# Reshaping a nanobody's loops against an NTR domain-containing protein

A tryptophan on a helix marked one side of the site studied here, next to a patch of aromatic and aliphatic side chains bordered by arginines. The target was an NTR domain-containing protein from Laurasiatheria, possibly a single domain of it, and the binder was a nanobody.

Target sequence: MGELGQRKSSWFHSRPLFPRTTMGPAFLLAFPLLLALSTPCDACECKIQHPQTFYCMSDIVIIGNILEHGRDTALKRSYRINITQILKIPKKIPPITSVYTPKDWGSCGYEVRTSQQSQLLIAGYLRKGALYFTRCHMVYFWYRLTDEQRLGFQELYKNGCKCQIQPCLLCWRHCPQPDRRECVWRQKDCNYRIWNGDQSLYSMCAPRPDGHCGWTRIDILNYHRETTPPPPRQTTPEMLYIM

Starting nanobody: QVQLVESGGGLVQAGGSLRLSCAASGNIFSNKVMGWYRQTPGSQRELVATIAYLVGEPAGNTNYVDSVKGRFTISGDNAKNTVYLQMSSLKPEDTAVYYCNLILLRQFILDGDNYWGQGTQVTVSS

In silico complex, binder last:
Amino acid sequence: MGELGQRKSSWFHSRPLFPRTTMGPAFLLAFPLLLALSTPCDACECKIQHPQTFYCMSDIVIIGNILEHGRDTALKRSYRINITQILKIPKKIPPITSVYTPKDWGSCGYEVRTSQQSQLLIAGYLRKGALYFTRCHMVYFWYRLTDEQRLGFQELYKNGCKCQIQPCLLCWRHCPQPDRRECVWRQKDCNYRIWNGDQSLYSMCAPRPDGHCGWTRIDILNYHRETTPPPPRQTTPEMLYIM
Amino acid sequence: QVQLVESGGGLVQAGGSLRLSCAASGNIFSNKVMGWYRQTPGSQRELVATIAYLVGEPAGNTNYVDSVKGRFTISGDNAKNTVYLQMSSLKPEDTAVYYCNLILLRQFILDGDNYWGQGTQVTVSS
Repeated sequence: MGELGQRKSSWFHSRPLFPRTTMGPAFLLAFPLLLALSTPCDACECKIQHPQTFYCMSDIVIIGNILEHGRDTALKRSYRINITQILKIPKKIPPITSVYTPKDWGSCGYEVRTSQQSQLLIAGYLRKGALYFTRCHMVYFWYRLTDEQRLGFQELYKNGCKCQIQPCLLCWRHCPQPDRRECVWRQKDCNYRIWNGDQSLYSMCAPRPDGHCGWTRIDILNYHRETTPPPPRQTTPEMLYIM
Repeated sequence: QVQLVESGGGLVQAGGSLRLSCAASGNIFSNKVMGWYRQTPGSQRELVATIAYLVGEPAGNTNYVDSVKGRFTISGDNAKNTVYLQMSSLKPEDTAVYYCNLILLRQFILDGDNYWGQGTQVTVSS
């Protein structure tokens, strides 16, 4: 009988429950696991992360255009992609011409609209030489990022990967003090627009000269000034190389 | 498709209690805000209470409008995508249509929306 409603924990009781009550221990272990899997409405649990964290935790980060829906399998969606810029990649892998995502919503699949020609930032993981992504990875229109976020993905966030960004997104809660390798990402108010605060839009967590990690505002003008090559000392024909 | 089903409204005397329920079904994200708003005729819809669920946090994060603090309690059964509003010490000014709200907190899926229930009437007689 239903042991759940009757304050029994007996295995059965023995009863009843059809031939499967005579099954070995493996079936008993499988049965509780199946019940656990069937209870939640959505098994895909994505922790909310700062853009820098997506850069640092991903194996591959690219900018590209989805060209068309590729050949799906039973378990995976495939998209053909034209990569316009590689921002992070492991050492030598084959050229990437397709990206993959799980087909199933419960496996964190992500459907991309193939009629869009806009550039996408895709930050995902490497599996058997191919780029995969889920709803727990970053897929976003490049043009919707701030200039600071774009510079972060292109050049600066990599300098912050030794630091950890700890979300503290409960707006009334006292946030813990960060240790020296942490920044705390705090919601400014209870509006729950996660990527709408100064720390997410305009800042990164990076080591400071004293060795502690801290929030640093990305300063686009200062970055360009510091990366401009000095003028050539000879001053004549070689100055034509500055574009 | 997301659907919200509300229940628990009705007529109650001042000082009494009611419990509202709202169950969400469909493709529901783990990161979400559920809550209750209320509206009287001729007025804009007013926030009453919310509960936010964020992956990695141990419990829902609640917020209340000042006029109901201490009298109303929002709670949830996240496994069932269900939120409750326990209303105590009800006053005639609490009379309104109460609407359930769901906000999905998307992580870079470009479509995401507010969802609303159809409303349930709460009437507090003096």

All structures, and all verdicts on whether binding rose, fell or held, were computed rather than measured. Numbering runs sequentially along each chain, not by an antibody scheme. Substitutions always refer to the binder, and each mutant was built on the best design so far, called the template.

## CDR1, CDR2 and the hydrophobic tip of CDR3

The first mutant was I28K/N31L/F108I. Binder Ile28 had grazed target Asp42, Asn31 had touched target Ile48 and hydrogen-bonded to the Cys46 backbone, and Phe108 had rested against target Phe54, Met138, Tyr140 and Trp195. Predicted binding was far weaker. No reliable pose emerged, perhaps because an aromatic anchor and a hydrogen bond were removed together.

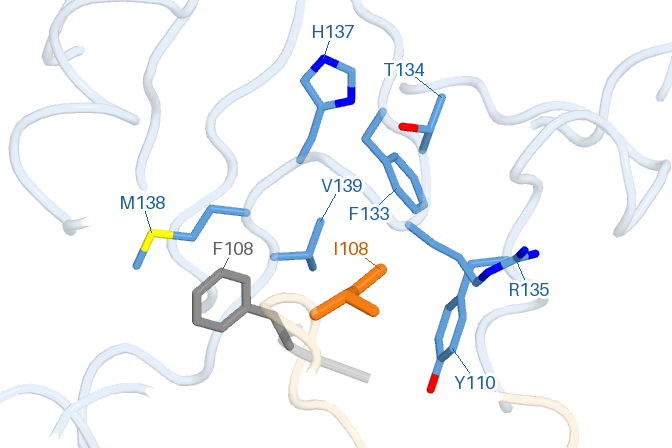
F108I near target Tyr110, Arg135 and Met138, with the old side chain gray, the new one orange and target residues blue. Each close-up shows one of several predicted models, with close polar atoms joined by dashes; the text goes by what most predictions agree on, which may be fewer bonds.

In I28L/S30N/L110F, the first two positions had only brushed the target around Asp42, while Leu110 had lain against target Tyr140 and Phe141. The set was predicted to be harmless, and the template stayed. In a shifted pose, Asn30 met target Glu45 and bonded to the Cys44 backbone, but Phe110 scarcely reached target Tyr140. Gains and losses may have cancelled.

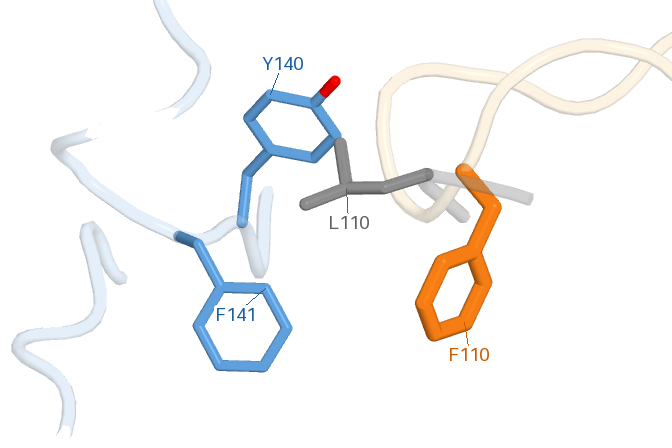
L110F beside target Tyr140 and Phe141, with the old binder laid onto the new pose.

F29Q/A52D/E57D changed Phe29, which had touched target Trp105, Ala52, which had touched target Tyr192, and Glu57, which had met target Leu170 and formed a salt bridge with Arg173. The calculation strongly disfavored it. It could not be placed with confidence, and stripping a ring from the tryptophan or pressing a charge against the tyrosine could each have been costly.

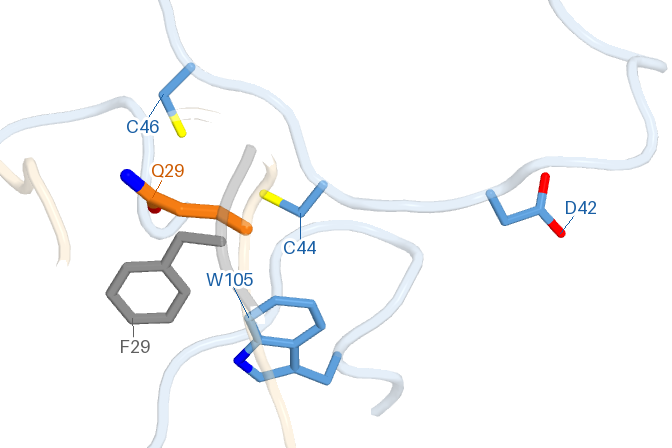
F29Q with target Asp42, Cys44, Cys46 and Trp105.

A52S/V55M/F108W enlarged Ala52 beside target Tyr192, Val55 along target Glu45 to Lys47, and Phe108 in the hydrophobic patch. This mutant was expected to be a much weaker binder. Its placement was uncertain, possibly because the larger side chains did not fit.

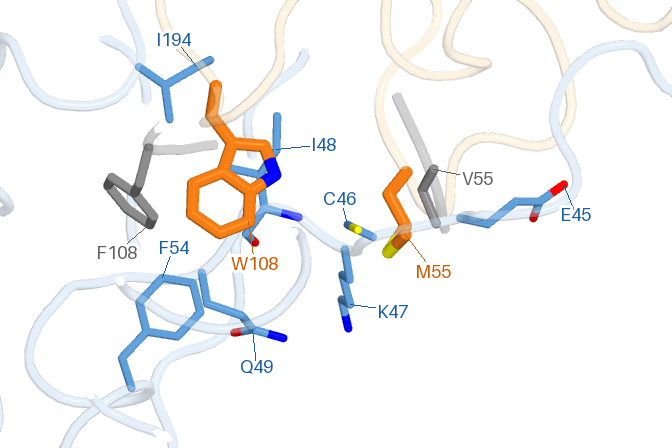
F108W and V55M on the earlier pose, near target Glu45, Lys47 and Phe54.

L105F/I109T/L110M altered CDR3 alone. Leu105 had skimmed target Tyr192, Ile109 had leaned on target Tyr110 and Arg135, and Leu110 on target Tyr140 and Phe141. The mutant was predicted to bind far more weakly. No dependable model resulted, though a polar threonine may have suited that surface poorly.

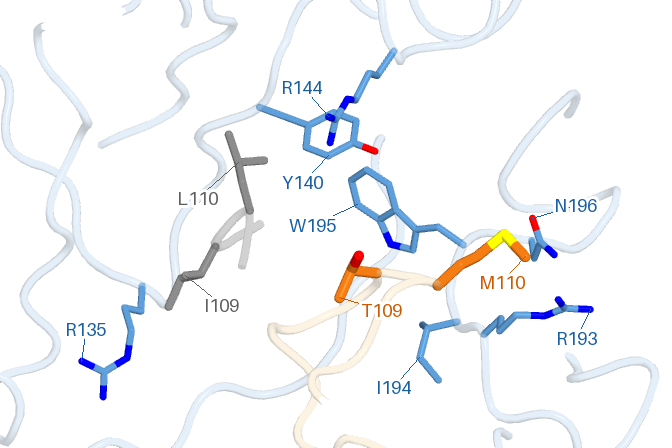
L110M and I109T on the earlier pose, near target Arg135, Tyr140 and Trp195.

E57V/R106M/G112P removed the binder's salt bridge to target Arg173 and replaced two CDR3 residues that had no consistent partner. The combination was predicted to be very harmful. It left no trustworthy contacts to inspect, but proline in place of a flexible glycine might have distorted the loop.

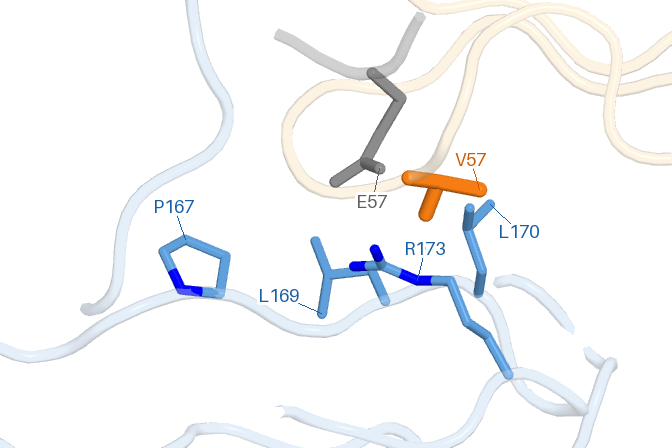
E57V on the earlier pose, near target Leu170 and Arg173.

N27M/V55D/F108I replaced Asn27 on target Trp105, Val55 beside target Glu45, and Phe108 in the hydrophobic patch. Predicted binding was much weaker, with no settled pose. Repulsion from the target glutamate and loss of the binder's ring were both plausible causes.

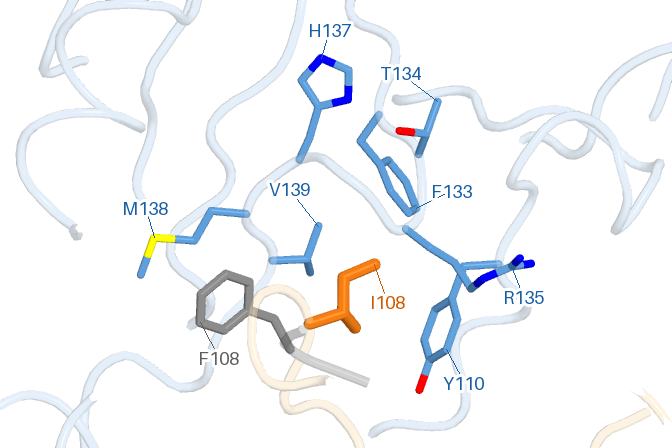
F108I among target Tyr110, Phe133, Met138 and Val139.

In N31G/L54I/Q107R, Asn31 had bonded to target Cys46, Leu54 had touched target Leu170, and Gln107 had lain on target Ile48 and Phe54. The calculation heavily disfavored this mutant and found no convincing pose. A long, charged arginine may have been a poor match for those nonpolar neighbors.

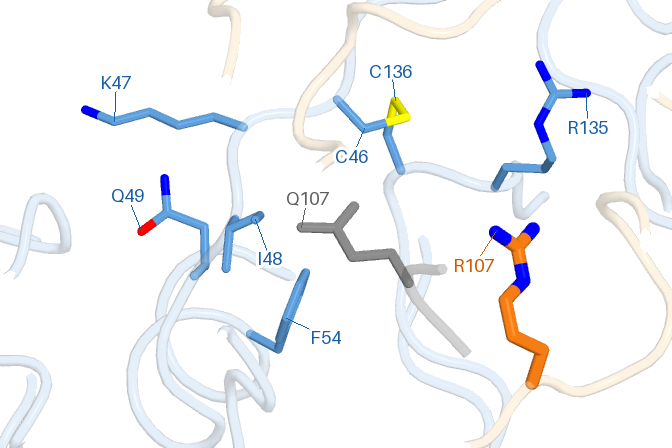
Q107R on the earlier pose, near target Ile48, Phe54 and Arg135.

## CDR3 along the target strand at Val139

F29S/R106F/L110A trimmed Phe29 from target Trp105 and Leu110 from target Tyr140 and Phe141, and replaced Arg106, which had no lasting contact. The mutant was predicted to bind more tightly and became the template, carrying all three substitutions forward.

The new side chains made little or no contact, so they did not directly explain the gain. The pose moved, however: binder Asn61 bonded to the target Cys171 backbone, and Phe108 traded target Phe54 and Met138 for Tyr110 and Phe133. The benefit may have come from this reseating.

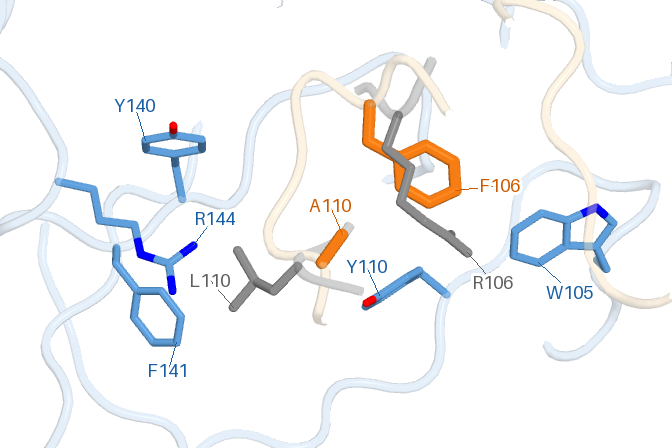
L110A and R106F with target Trp105, Tyr110, Tyr140 and Phe141.

N27L/L105T/F108Y altered Asn27 on target Trp105, Leu105, now on target Ile48, and Phe108, now among target Tyr110, Phe133, Arg135 and Val139. A far weaker binder was expected, and its pose was unresolved. Two added hydroxyls may have been costly to bury.

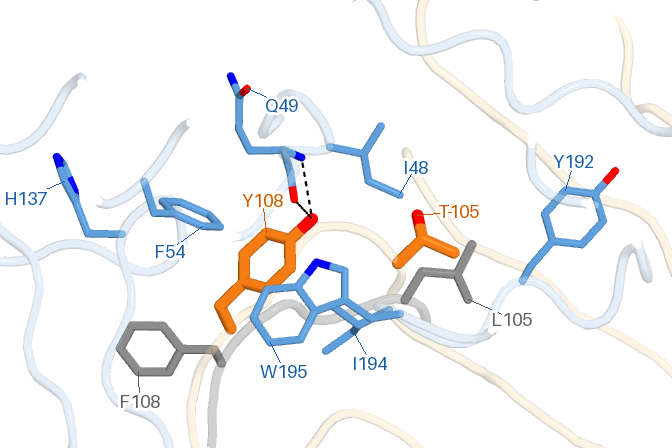
F108Y and L105T with target Ile48, Phe54, Tyr192 and Trp195.

In F106E/I109V/D113N, only Ile109 had held steady contacts, touching target Leu120 and Val139 to Phe141 and bonding through its backbone to target Tyr110 and Val139. Predicted binding was about the same, so the template was kept. Val109 preserved the backbone bond to target Val139 and some packing in a shifted pose, which may explain why the shorter side chain sufficed.

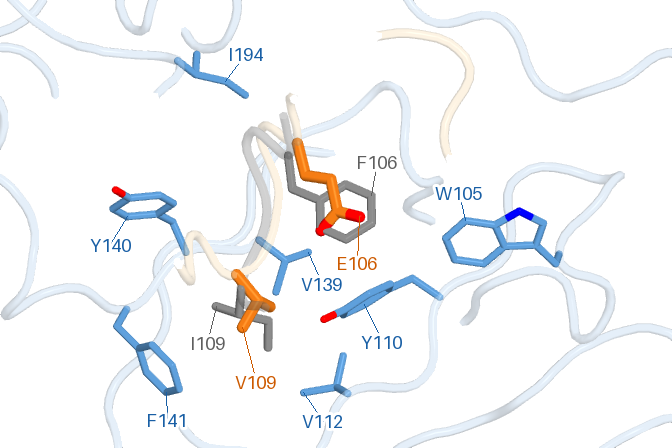
I109V and F106E with target Tyr110, Val139, Phe141 and Ile194.

F108P/I109V/D113N repeated the substitutions at strand-bound Ile109 and unengaged Asp113, and took the Phe108 ring away from target Tyr110 and Phe133. It was predicted to be severely harmful, and no credible pose was found. Proline, which lacks both an aromatic ring and a backbone NH, was the likeliest cause, since the other two had been tolerated alongside F106E.

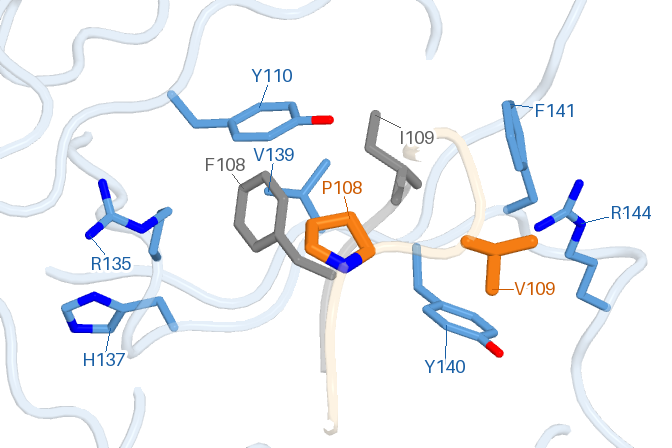
I109V and F108P on the earlier pose, near target Tyr110, Arg135 and Val139.

## Binder position 57 and the flanks of CDR3

E57Y/I109V/G112D changed Glu57, paired with target Arg173, Ile109, on the target's Val139 strand, and Gly112, which had no regular partner. The calculation favored this mutant, and it became the template with all three substitutions.

Tyr57 lay against target Cys171 and Cys190 and bonded to the latter's backbone, Val109 met target Tyr110 and Arg135, and Asp112 formed a salt bridge with target Arg193. As the pose shifted, CDR1 gained hydrogen bonds to target Trp105 and Glu45, while binder Asn31 let go of target Cys46 and Ile48. Charge pairing and new packing probably helped, but no substitution was tested alone.

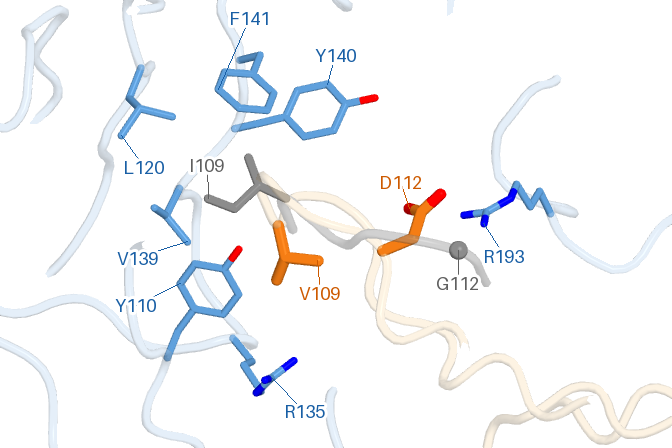
I109V and G112D with target Tyr110, Arg135, Val139 and Arg193.

Y57E/A110L/D113Y replaced Tyr57 on the target cysteines, Ala110, which had touched target Phe141 and made backbone bonds to Val139 and Arg144, and Asp113, now paired with target Arg135. The changes were predicted to be neutral and were not kept. Glu57 bonded to target Trp172, Leu110 covered target Leu120 and Val139 to Phe141, and Tyr113 hydrogen-bonded to target Arg135. Each position apparently found compensating contacts.

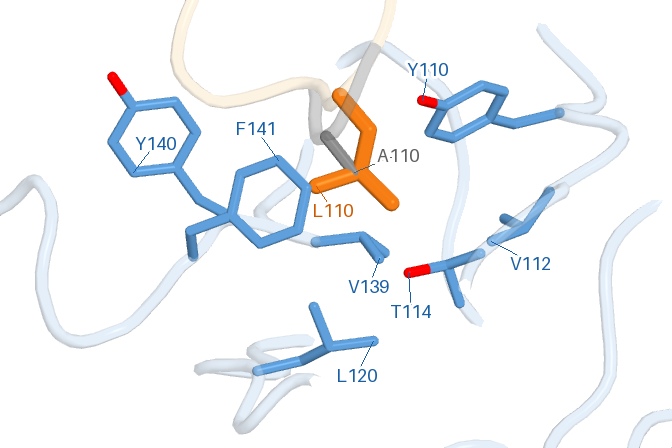
A110L with target Leu120, Val139, Tyr140 and Phe141.

In I28V/Y57F/F106M, the Ile28 backbone had bonded to target Trp105, Tyr57 had bonded to target Cys190, and Phe106 had by now settled against target Cys44, Cys46, Trp105 and Arg135. The mutant was predicted to bind more weakly. Phe57 moved to target Cys168 and Trp172, while Val28 and Met106 made only glancing contact. Losing either the hydroxyl at 57 or the ring at 106 could have been responsible.

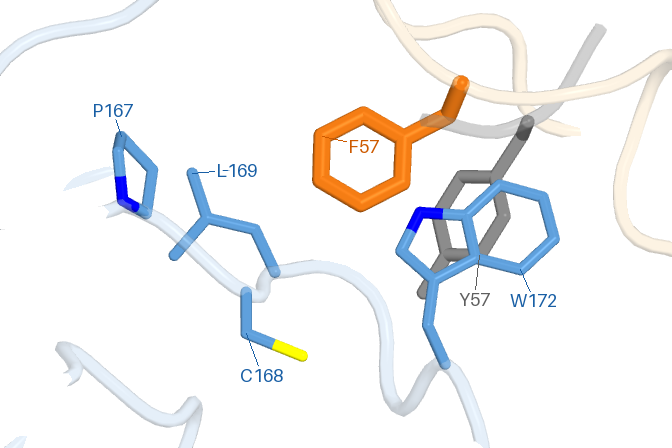
Y57F near target Cys168 and Trp172, with the old binder laid onto the new pose.

I103N/V109P/A110D altered Ile103, which had grazed target Arg193, Val109 on target Tyr110 and Arg135, and Ala110 on the target's Val139 strand. Predicted binding was far weaker. Pro109 hardly reached the target, Asp110 left the strand for target Arg113, and CDR1 lost its bonds to target Trp105 and Glu45. Proline and a charge probably disrupted the backbone pairing.

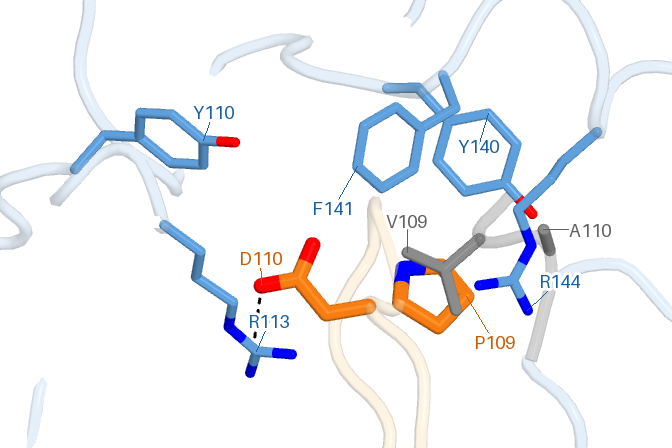
A110D and V109P near target Arg113, Tyr140 and Arg144, with the old binder laid onto the new pose.

F106E/A110V/D113N changed Phe106 beside target Trp105, Ala110 beside target Val139, and Asp113, the partner of target Arg135. It was expected to be a weaker binder. Glu106 made only faint contact, Val110 touched just target Tyr110, and the salt bridge at 113 vanished. F106E and D113N had been tolerated when those positions were unengaged, which suggests that a substitution's cost depends on the template's pose.

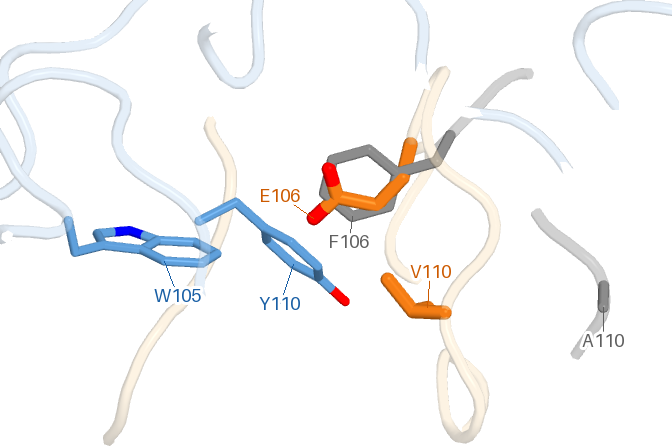
A110V and F106E near target Trp105 and Tyr110, with the old binder laid onto the new pose.

## The interface as a whole

The best design carried F29S/E57Y/R106F/I109V/L110A/G112D. It was predicted to bind far more tightly than the starting nanobody, with moderate confidence in its modelled interface.

Final nanobody: QVQLVESGGGLVQAGGSLRLSCAASGNISSNKVMGWYRQTPGSQRELVATIAYLVGYPAGNTNYVDSVKGRFTISGDNAKNTVYLQMSSLKPEDTAVYYCNLILLFQFVADDDNYWGQGTQVTVSS

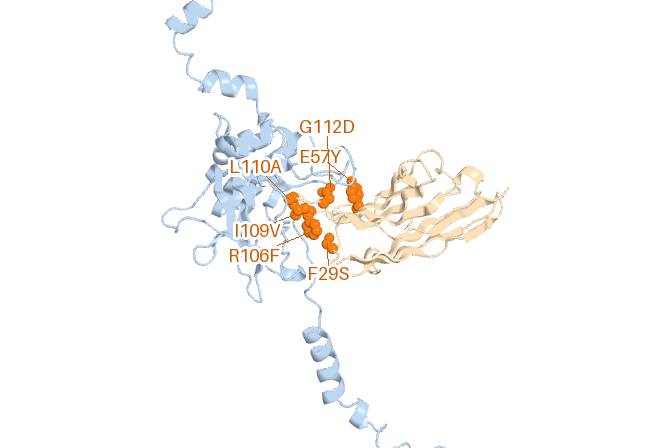
The final complex, with the target pale blue, the binder pale orange and side chains that differ from the start as orange spheres.

Because substitutions always came in threes, the preferences at single positions remain inferences. The predictions favored an interface carried by CDR3, with Phe108 against target Pro51, Phe54, Met138 and Tyr140, Gln107 on target Ile48 and Trp195, and Phe106 beside target Trp105. Binder position 109 suited valine or isoleucine, and 110 alanine or leucine, with the backbones of Phe108 and Ala110 bonding to target Val139.

Around this core, the favored design set aspartates at 111, 112 and 113 against target Arg113, Arg193 and Arg135, respectively. Binder Ser30 bonded to target Glu45, nonpolar side chains at 33, 52, 54 and 105 covered target Tyr192, and Tyr57 reached target Cys190, although glutamate could also serve at 57. The predictions disfavored every mutant that replaced binder Phe108, put proline into CDR3, placed a charge at 107 or 110, made position 52 polar, or removed Phe106 once it was engaged.